Q: The target is the PIN domain nuclease of a toxin-antitoxin system from Rhodobacterales.

Target sequence: MKLLLDTHIVLWALLDDPRLPAPLREAITGAEALYISSVSVWEVSIKAGLGKLEVPRDLFSRALAAGAQPLPITWEHARAVQDLPPHHADPFDRLLIAQAICEGLTLVSVDRMVRGYDVPLLAG

Starting minibinder: SLPPDVARKVMRVFIFRQGNIGNPEVQDEVRRVLREATDDPAEIERLLAQEAPKVREVHREVAAAQ

Nothing here is measured in the laboratory, and all structures and effects on binding are computed predictions.

What does M11K do to the binder?

A: Met11, in the binder's first helix, only grazes target Ala65. The mutant is predicted to bind better and becomes the baseline, the design that the next replacement is made on and compared with. Lys11 also just grazes Ala65, so its own contacts don't explain the gain. The benefit may be indirect: binder Arg32 gains a salt bridge to target Glu26 and binder Gln18 settles against target Asp16, although binder Val13 leaves target Thr29.

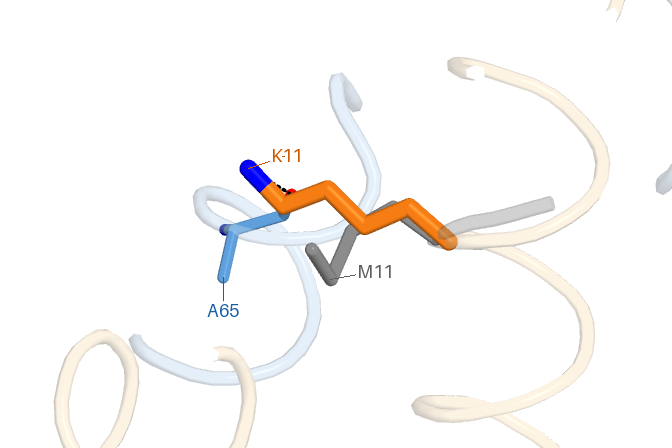
M11K beside target Ala65, with the old side chain in gray, the new one in orange and the target in blue. In every panel, a dashed line is a polar contact in that particular model; only those that persist from model to model count as bonds in the text.

Q: What about Q18V, in the loop after the first helix?

A: Gln18 hydrogen-bonds to the backbone of target Leu14 and Leu15 and rests against Asp16. The replacement is predicted to be harmful, so glutamine stays. Valine only brushes those residues and target Arg62. A nonpolar side chain that branches close to the backbone may be a poor fit for this loop.

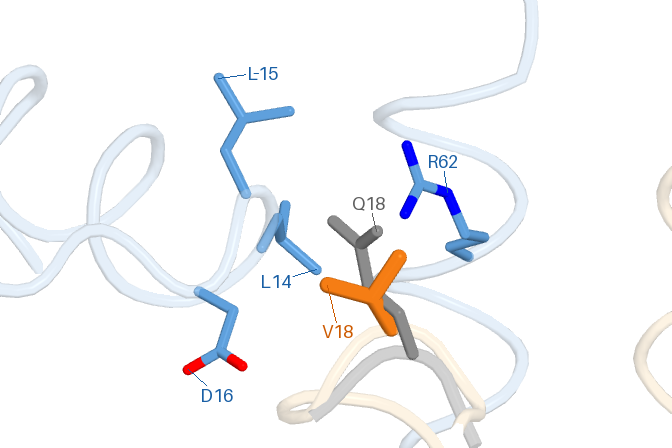
Q18V with target Leu14, Leu15, Asp16 and Arg62.

Q: How does F16H fare?

A: Phe16, on the first helix, sits in a hydrophobic patch formed by target Ala13, Leu14, Ile28, Leu34 and Ala66. With histidine there, the design is predicted to bind far worse, and the baseline stands. No reliable bound structure emerges. Histidine keeps a ring, but a smaller, more polar one that is probably costly to bury among these side chains.

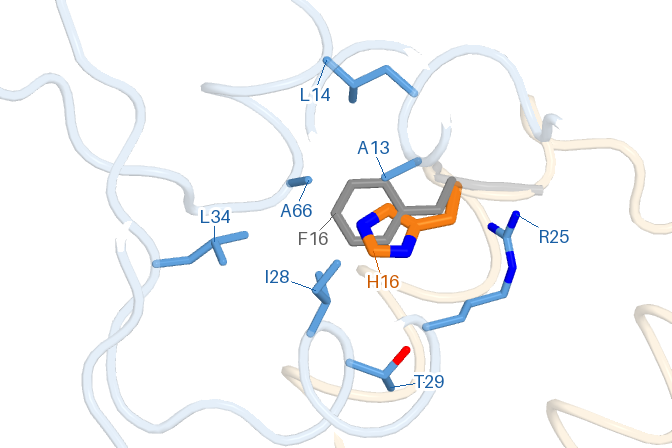
F16H among target Ala13, Leu14, Ile28, Leu34 and Ala66.

Q: And R8Q, earlier in the same helix?

A: Arg8 donates a hydrogen bond to the backbone of target Ala31. This replacement is predicted to be harmless, but brings no gain and is not kept. Gln8 bonds to the backbone of target Ala65 and Ala66 instead, and binder Lys9 adds a bond to that of target Gly30. The new bonds plausibly offset the lost one.

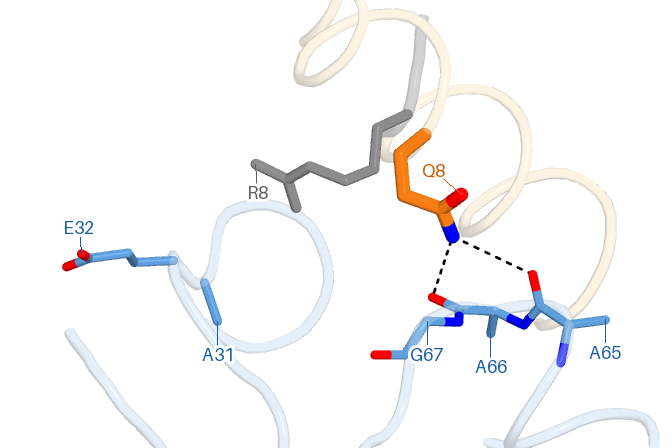
R8Q near target Ala31, Glu32, Ala65, Ala66 and Gly67.

Q: What happens with R12L and Q18D together?

A: Arg12, in the first helix, hydrogen-bonds to the backbone of target Ile28, Thr29, Ala31 and Ala66, and lies against Thr29 and Leu34. Binder Gln18 bonds to the backbone of target Leu14 and Leu15. The pair is predicted to be very harmful and is dropped, with no dependable placement on the target. Leucine cannot supply arginine's hydrogen bonds, and aspartate would bring negative charge near target Asp16. Either could be responsible.

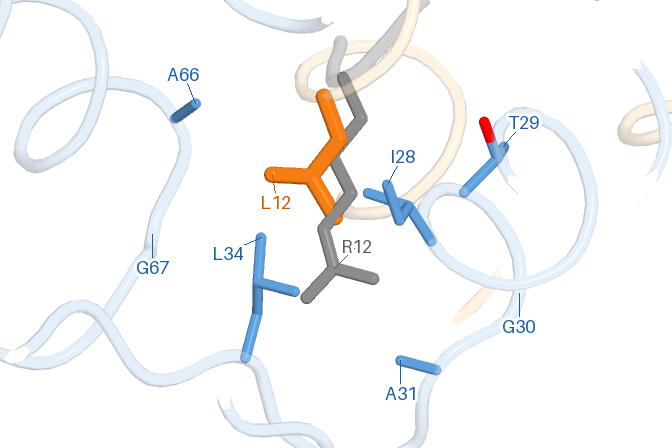
R12L with target Ile28, Thr29, Ala31, Leu34 and Ala66.

Q: What about K11G with R17P?

A: Both lie in the first helix. Lys11 skims target Ala65, while binder Arg17 forms a salt bridge with target Asp16 and lies against target Arg25 despite their like charges. This mutant is predicted to bind far worse, so neither replacement stays. Its position on the target is uncertain. Glycine and proline both tend to destabilize helices, and proline cannot make the salt bridge, but these effects can't be separated here.

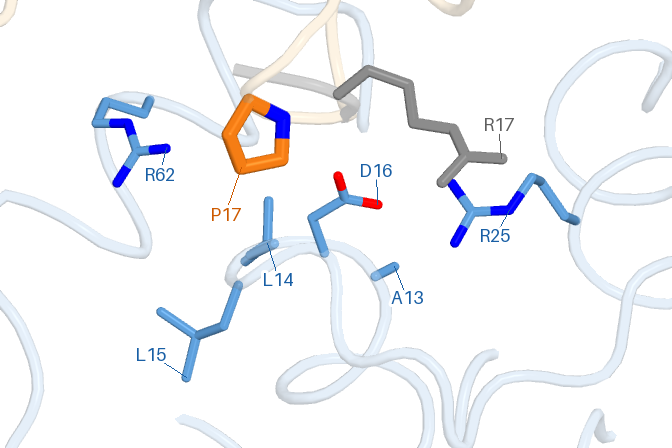
R17P with nearby target residues, including Asp16 and Arg25.

Q: What does R17E do by itself?

A: It reverses the charge of the binder residue that pairs with target Asp16 and leans on Arg25. That is predicted to be very harmful, and Arg17 remains. There is no trustworthy complex to inspect. Glutamate might seem a good partner for target Arg25, but trading attraction to Asp16 for repulsion probably matters more.

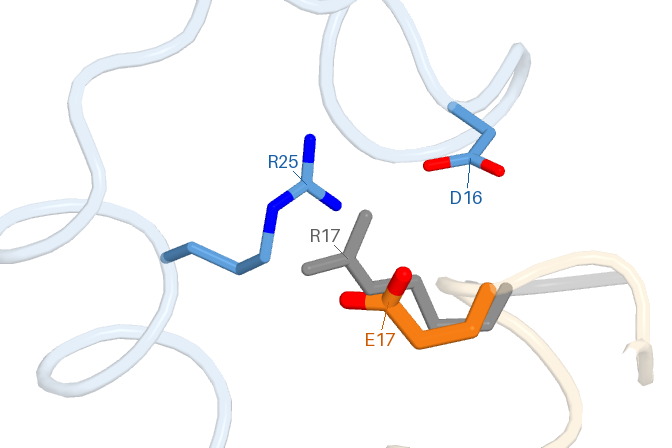
R17E with target Asp16 and Arg25.

Q: Over on the binder's third helix, how does V62Q do?

A: Binder Val62 rests against target Arg62. The mutant is predicted to bind worse and is set aside. Gln62 finds no lasting contact, and binder Gln66 comes away from target Asp58. The site seems to prefer a nonpolar side chain, which can lie along the hydrocarbon part of an arginine.

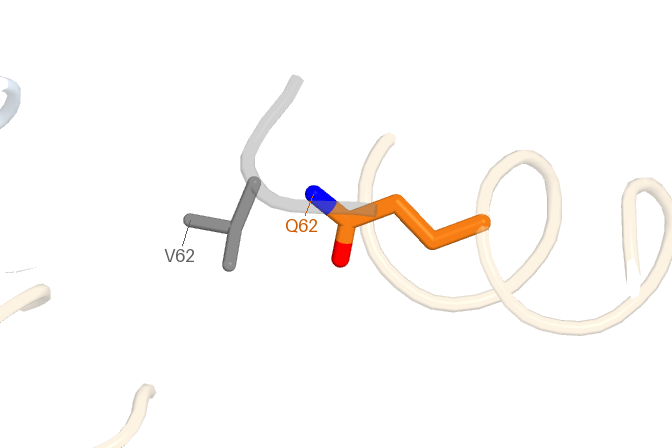
V62Q, with the old binder laid onto the new pose and no target residue close enough to draw.

Q: Suppose R8I and V62I come together?

A: In the baseline, binder Arg8 bonds to the backbone of target Ala31, and binder Val62 touches target Arg62. The double mutant is predicted to bind far better, and it becomes the baseline.

Ile62 spreads across target Asp58, Arg62 and Ala65, while binder Ile8 lightly meets target Ala65, Ala66 and Gly67. Binder Lys11 now presses on Ala65, though binder Arg12 loses its bond to target Ile28 and binder Phe16 its contact with target Leu34. Isoleucine's extra carbon may fill space at position 62, but neither replacement appears alone, so the credit belongs to the pair.

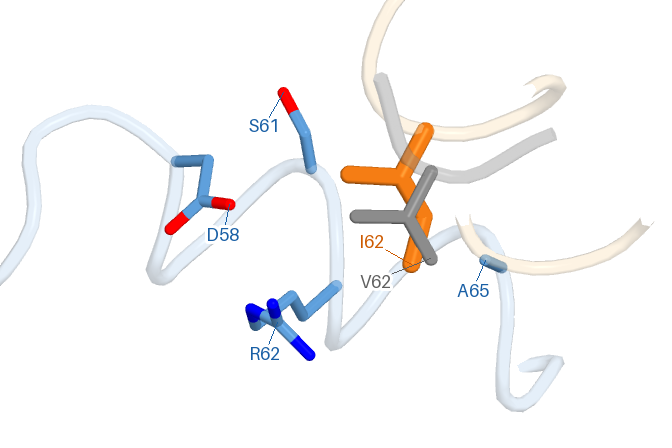
V62I with target Asp58, Ser61, Arg62 and Ala65.

Q: What is the effect of I15W?

A: Ile15, on the first helix, fits against target Arg62, Ala65 and Ala66. Tryptophan is predicted to be very harmful there, so isoleucine stays. The mutant has no convincing bound arrangement. The likely problem is size, since a double ring pressed against a target helix could hold the neighboring binder residues away from their partners.

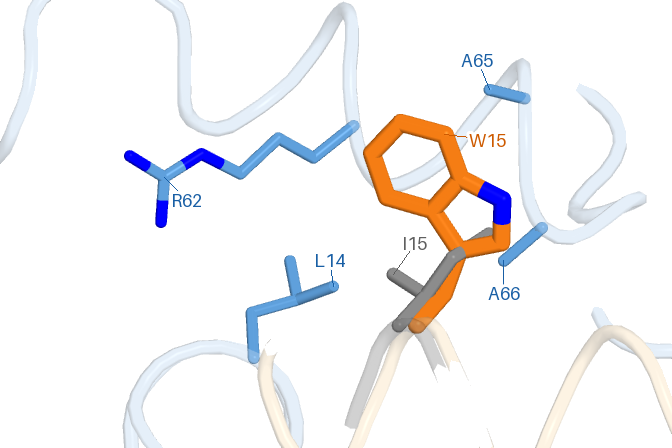
I15W with target Leu14, Arg62, Ala65 and Ala66.

Q: And R32E, in the binder's second helix?

A: Arg32 makes a salt bridge with target Glu26. Reversing its charge is predicted to be harmless, with binding about the same, and the baseline is unchanged. Glu32 has no stable contact with the target. The bridge therefore looks dispensable, as exposed ones often are, and is a doubtful explanation for the earlier gain with M11K.

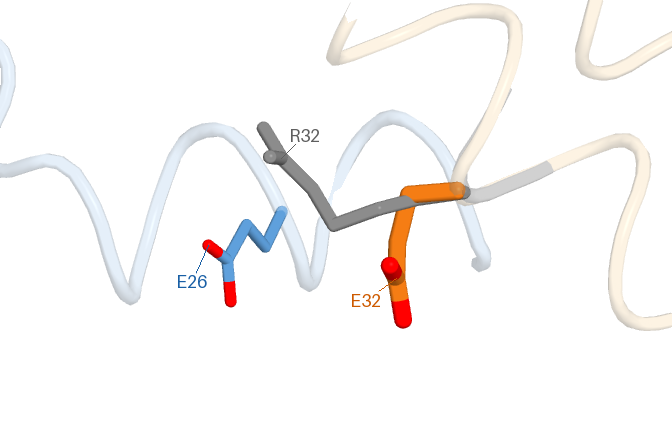
R32E with target Glu26.

Q: How about R12P?

A: Arg12 now bonds to the backbone of target Thr29, Ala31 and Ala66, and lies against Thr29, Leu34 and Ala66. The proline mutant is predicted to bind far worse and is discarded. It cannot be placed with confidence. Proline has no way to donate those hydrogen bonds and probably distorts the first helix as well.

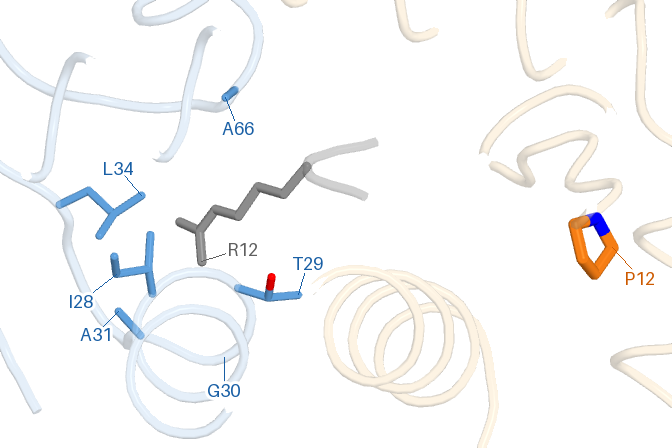
R12P laid onto the earlier design's pose, near target Thr29, Ala31, Leu34 and Ala66.

Q: And R12V at that position?

A: This removes the same bonds to target Thr29, Ala31 and Ala66. It too is predicted to be very harmful, so Arg12 is retained. Again no clear binding mode appears. Valine disturbs a helix less than proline does, which suggests that arginine itself matters, with its long reach and its ability to bond to several backbone carbonyls at once.

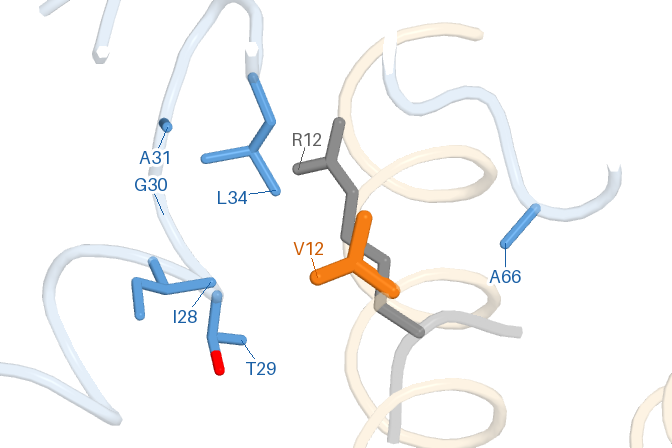
R12V with target Thr29, Ala31, Leu34 and Ala66.

Q: What comes of F16I?

A: In this baseline, Phe16 nestles against target Ala13, Leu14, Ile28 and Ala66. With isoleucine the design is predicted to bind far worse, and phenylalanine stays. Ile16 only skims target Ala13, Asp16 and Ile28. Binder Ile8, Lys9 and Arg12 pick up contacts, while Lys9 loses one with target Thr29. Being hydrophobic is apparently not enough, as the shorter, branched side chain seems unable to fill the patch.

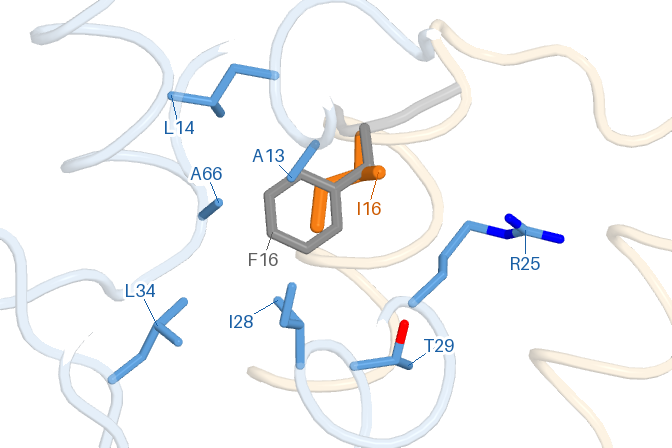
F16I among target Ala13, Leu14, Ile28 and Ala66.

Q: What does Q18N do?

A: Gln18 bonds to the backbone of target Leu14 and rests on Asp16. Shortening it is predicted to be harmless, though no improvement, so glutamine is kept. Asn18 merely brushes target Arg62, and binder Gln66 loses a hydrogen bond to target Ser61. Since glutamine's contacts can go at little cost, valine's earlier penalty more likely reflects its shape or nonpolar character.

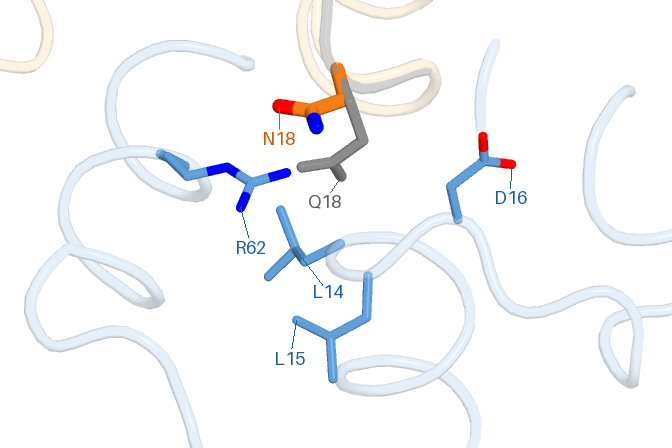
Q18N with target Leu14, Leu15, Asp16 and Arg62.

Q: What about combining K9Y and F16M?

A: Lys9, on the first helix, lies against target Thr29 and Gly30, and binder Phe16 occupies the hydrophobic patch. Together the replacements are predicted to be very harmful, and both are left behind. The complex is too uncertain to read contacts from. Losing the ring would fit the other results at position 16, but the bulky tyrosine may contribute too.

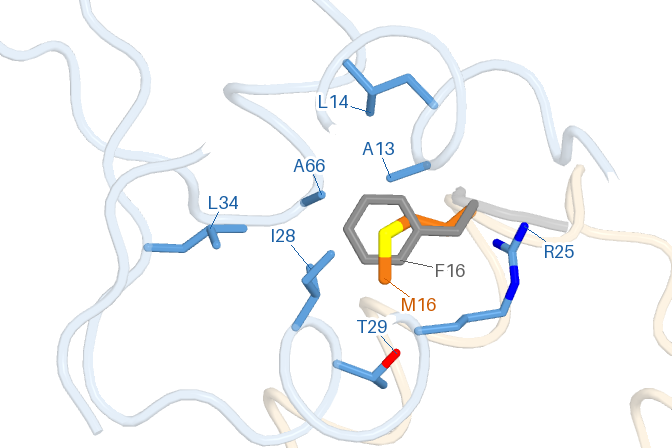
F16M with target Ala13, Leu14, Ile28 and Ala66.

Q: How does R17E behave on the baseline that carries Ile8 and Ile62?

A: Arg17 still pairs with target Asp16 and lies beside Arg25. Once more the mutant is predicted to bind far worse, and it is not adopted. This time the model places Glu17 close to target Asp16, which supports repulsion as a cause. Binder Lys9, Ile15 and Arg32 also lose their respective contacts with target Thr29, Arg62 and Glu26.

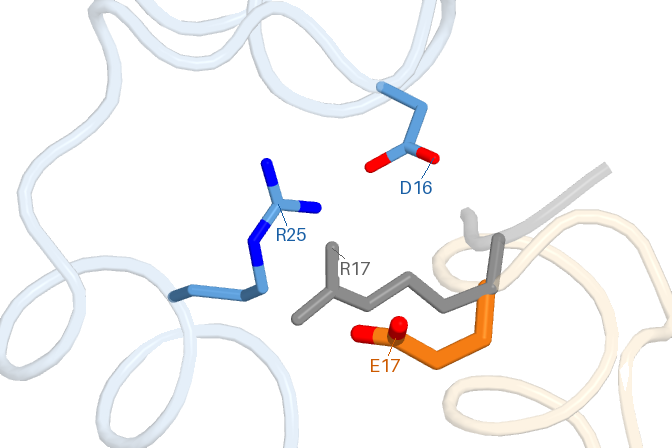
R17E beside target Asp16 and Arg25.

Q: What happens with I8L?

A: Ile8 makes only glancing contact with target Ala65, Ala66 and Gly67. Leucine is predicted to be helpful, and this mutant becomes the baseline. Leu8 just grazes Ala66 and Gly67, so the contacts don't account for the gain. Leucine favors helices more than isoleucine does, and it may steady the first helix.

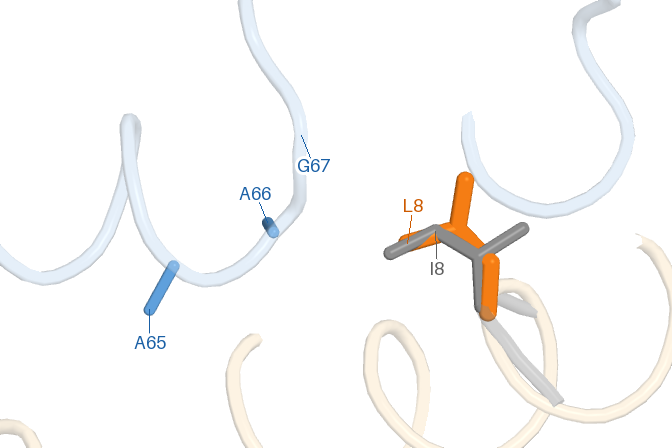
I8L with target Ala65, Ala66 and Gly67.

Q: And F16L?

A: Phe16 still contacts target Ala13, Leu14, Ile28 and Ala66. The mutant is predicted to bind worse, so the baseline holds. Leu16 keeps Ala13 and Leu14 but lets go of Ile28 and Ala66. Binder Lys9 and Arg12 also lose their packing against target Thr29 and Ala66, respectively, though Arg12 regains its bond to Ile28. Leucine seems to cover only part of the surface that the ring spans.

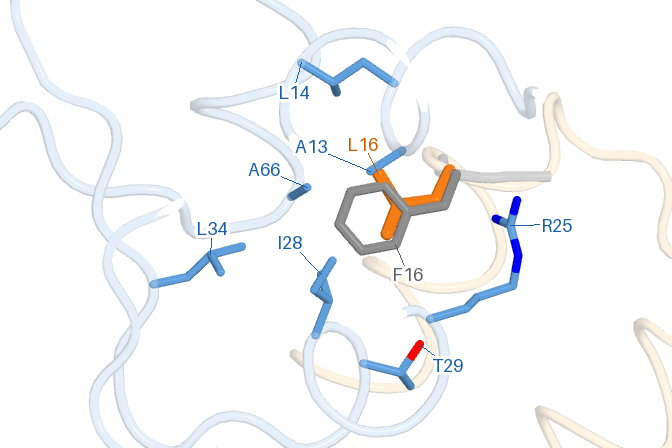
F16L among target Ala13, Leu14, Ile28 and Ala66.

Q: Which design comes out best overall?

A: The one with R8L, M11K and V62I relative to the start. It is predicted to bind far better than the starting design, and its interface is modelled with confidence.

Its sequence: SLPPDVALKVKRVFIFRQGNIGNPEVQDEVRRVLREATDDPAEIERLLAQEAPKVREVHREIAAAQ

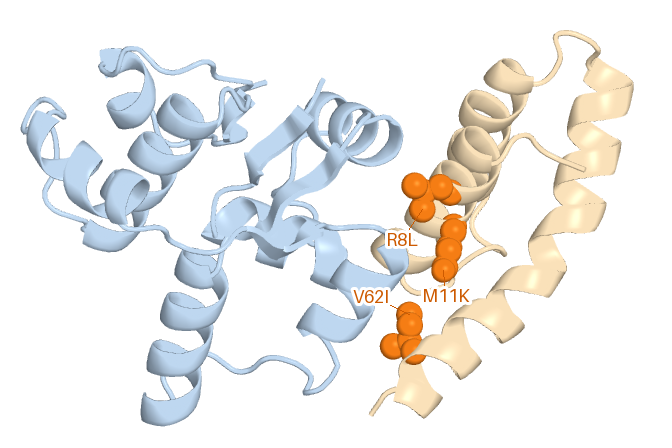
The whole final complex, with the target pale blue, the binder pale orange and the side chains that differ from the start as orange spheres.

Q: What does this target want from a binder?

A: The predictions favor an interface carried by the binder's first helix. Arg12 reaches the target backbone at Thr29, Ala31 and Ala66, and binder Phe16 spans the hydrophobic patch around target Leu14 and Ile28. Beside them, a moderately sized Ile15 fits against target Arg62, Ala65 and Ala66, and a positive Arg17 pairs with target Asp16.

Elsewhere on the binder, they favor leucine at position 8, lysine at 11, a polar amide at 18 and a nonpolar side chain such as isoleucine at 62. Position 32 tolerates either charge.

They disfavor smaller or more polar side chains at binder position 16, loss of arginine at 12, negative charge at 17, tryptophan at 15, valine at 18 and glutamine at 62. Proline in the first helix is probably best avoided too.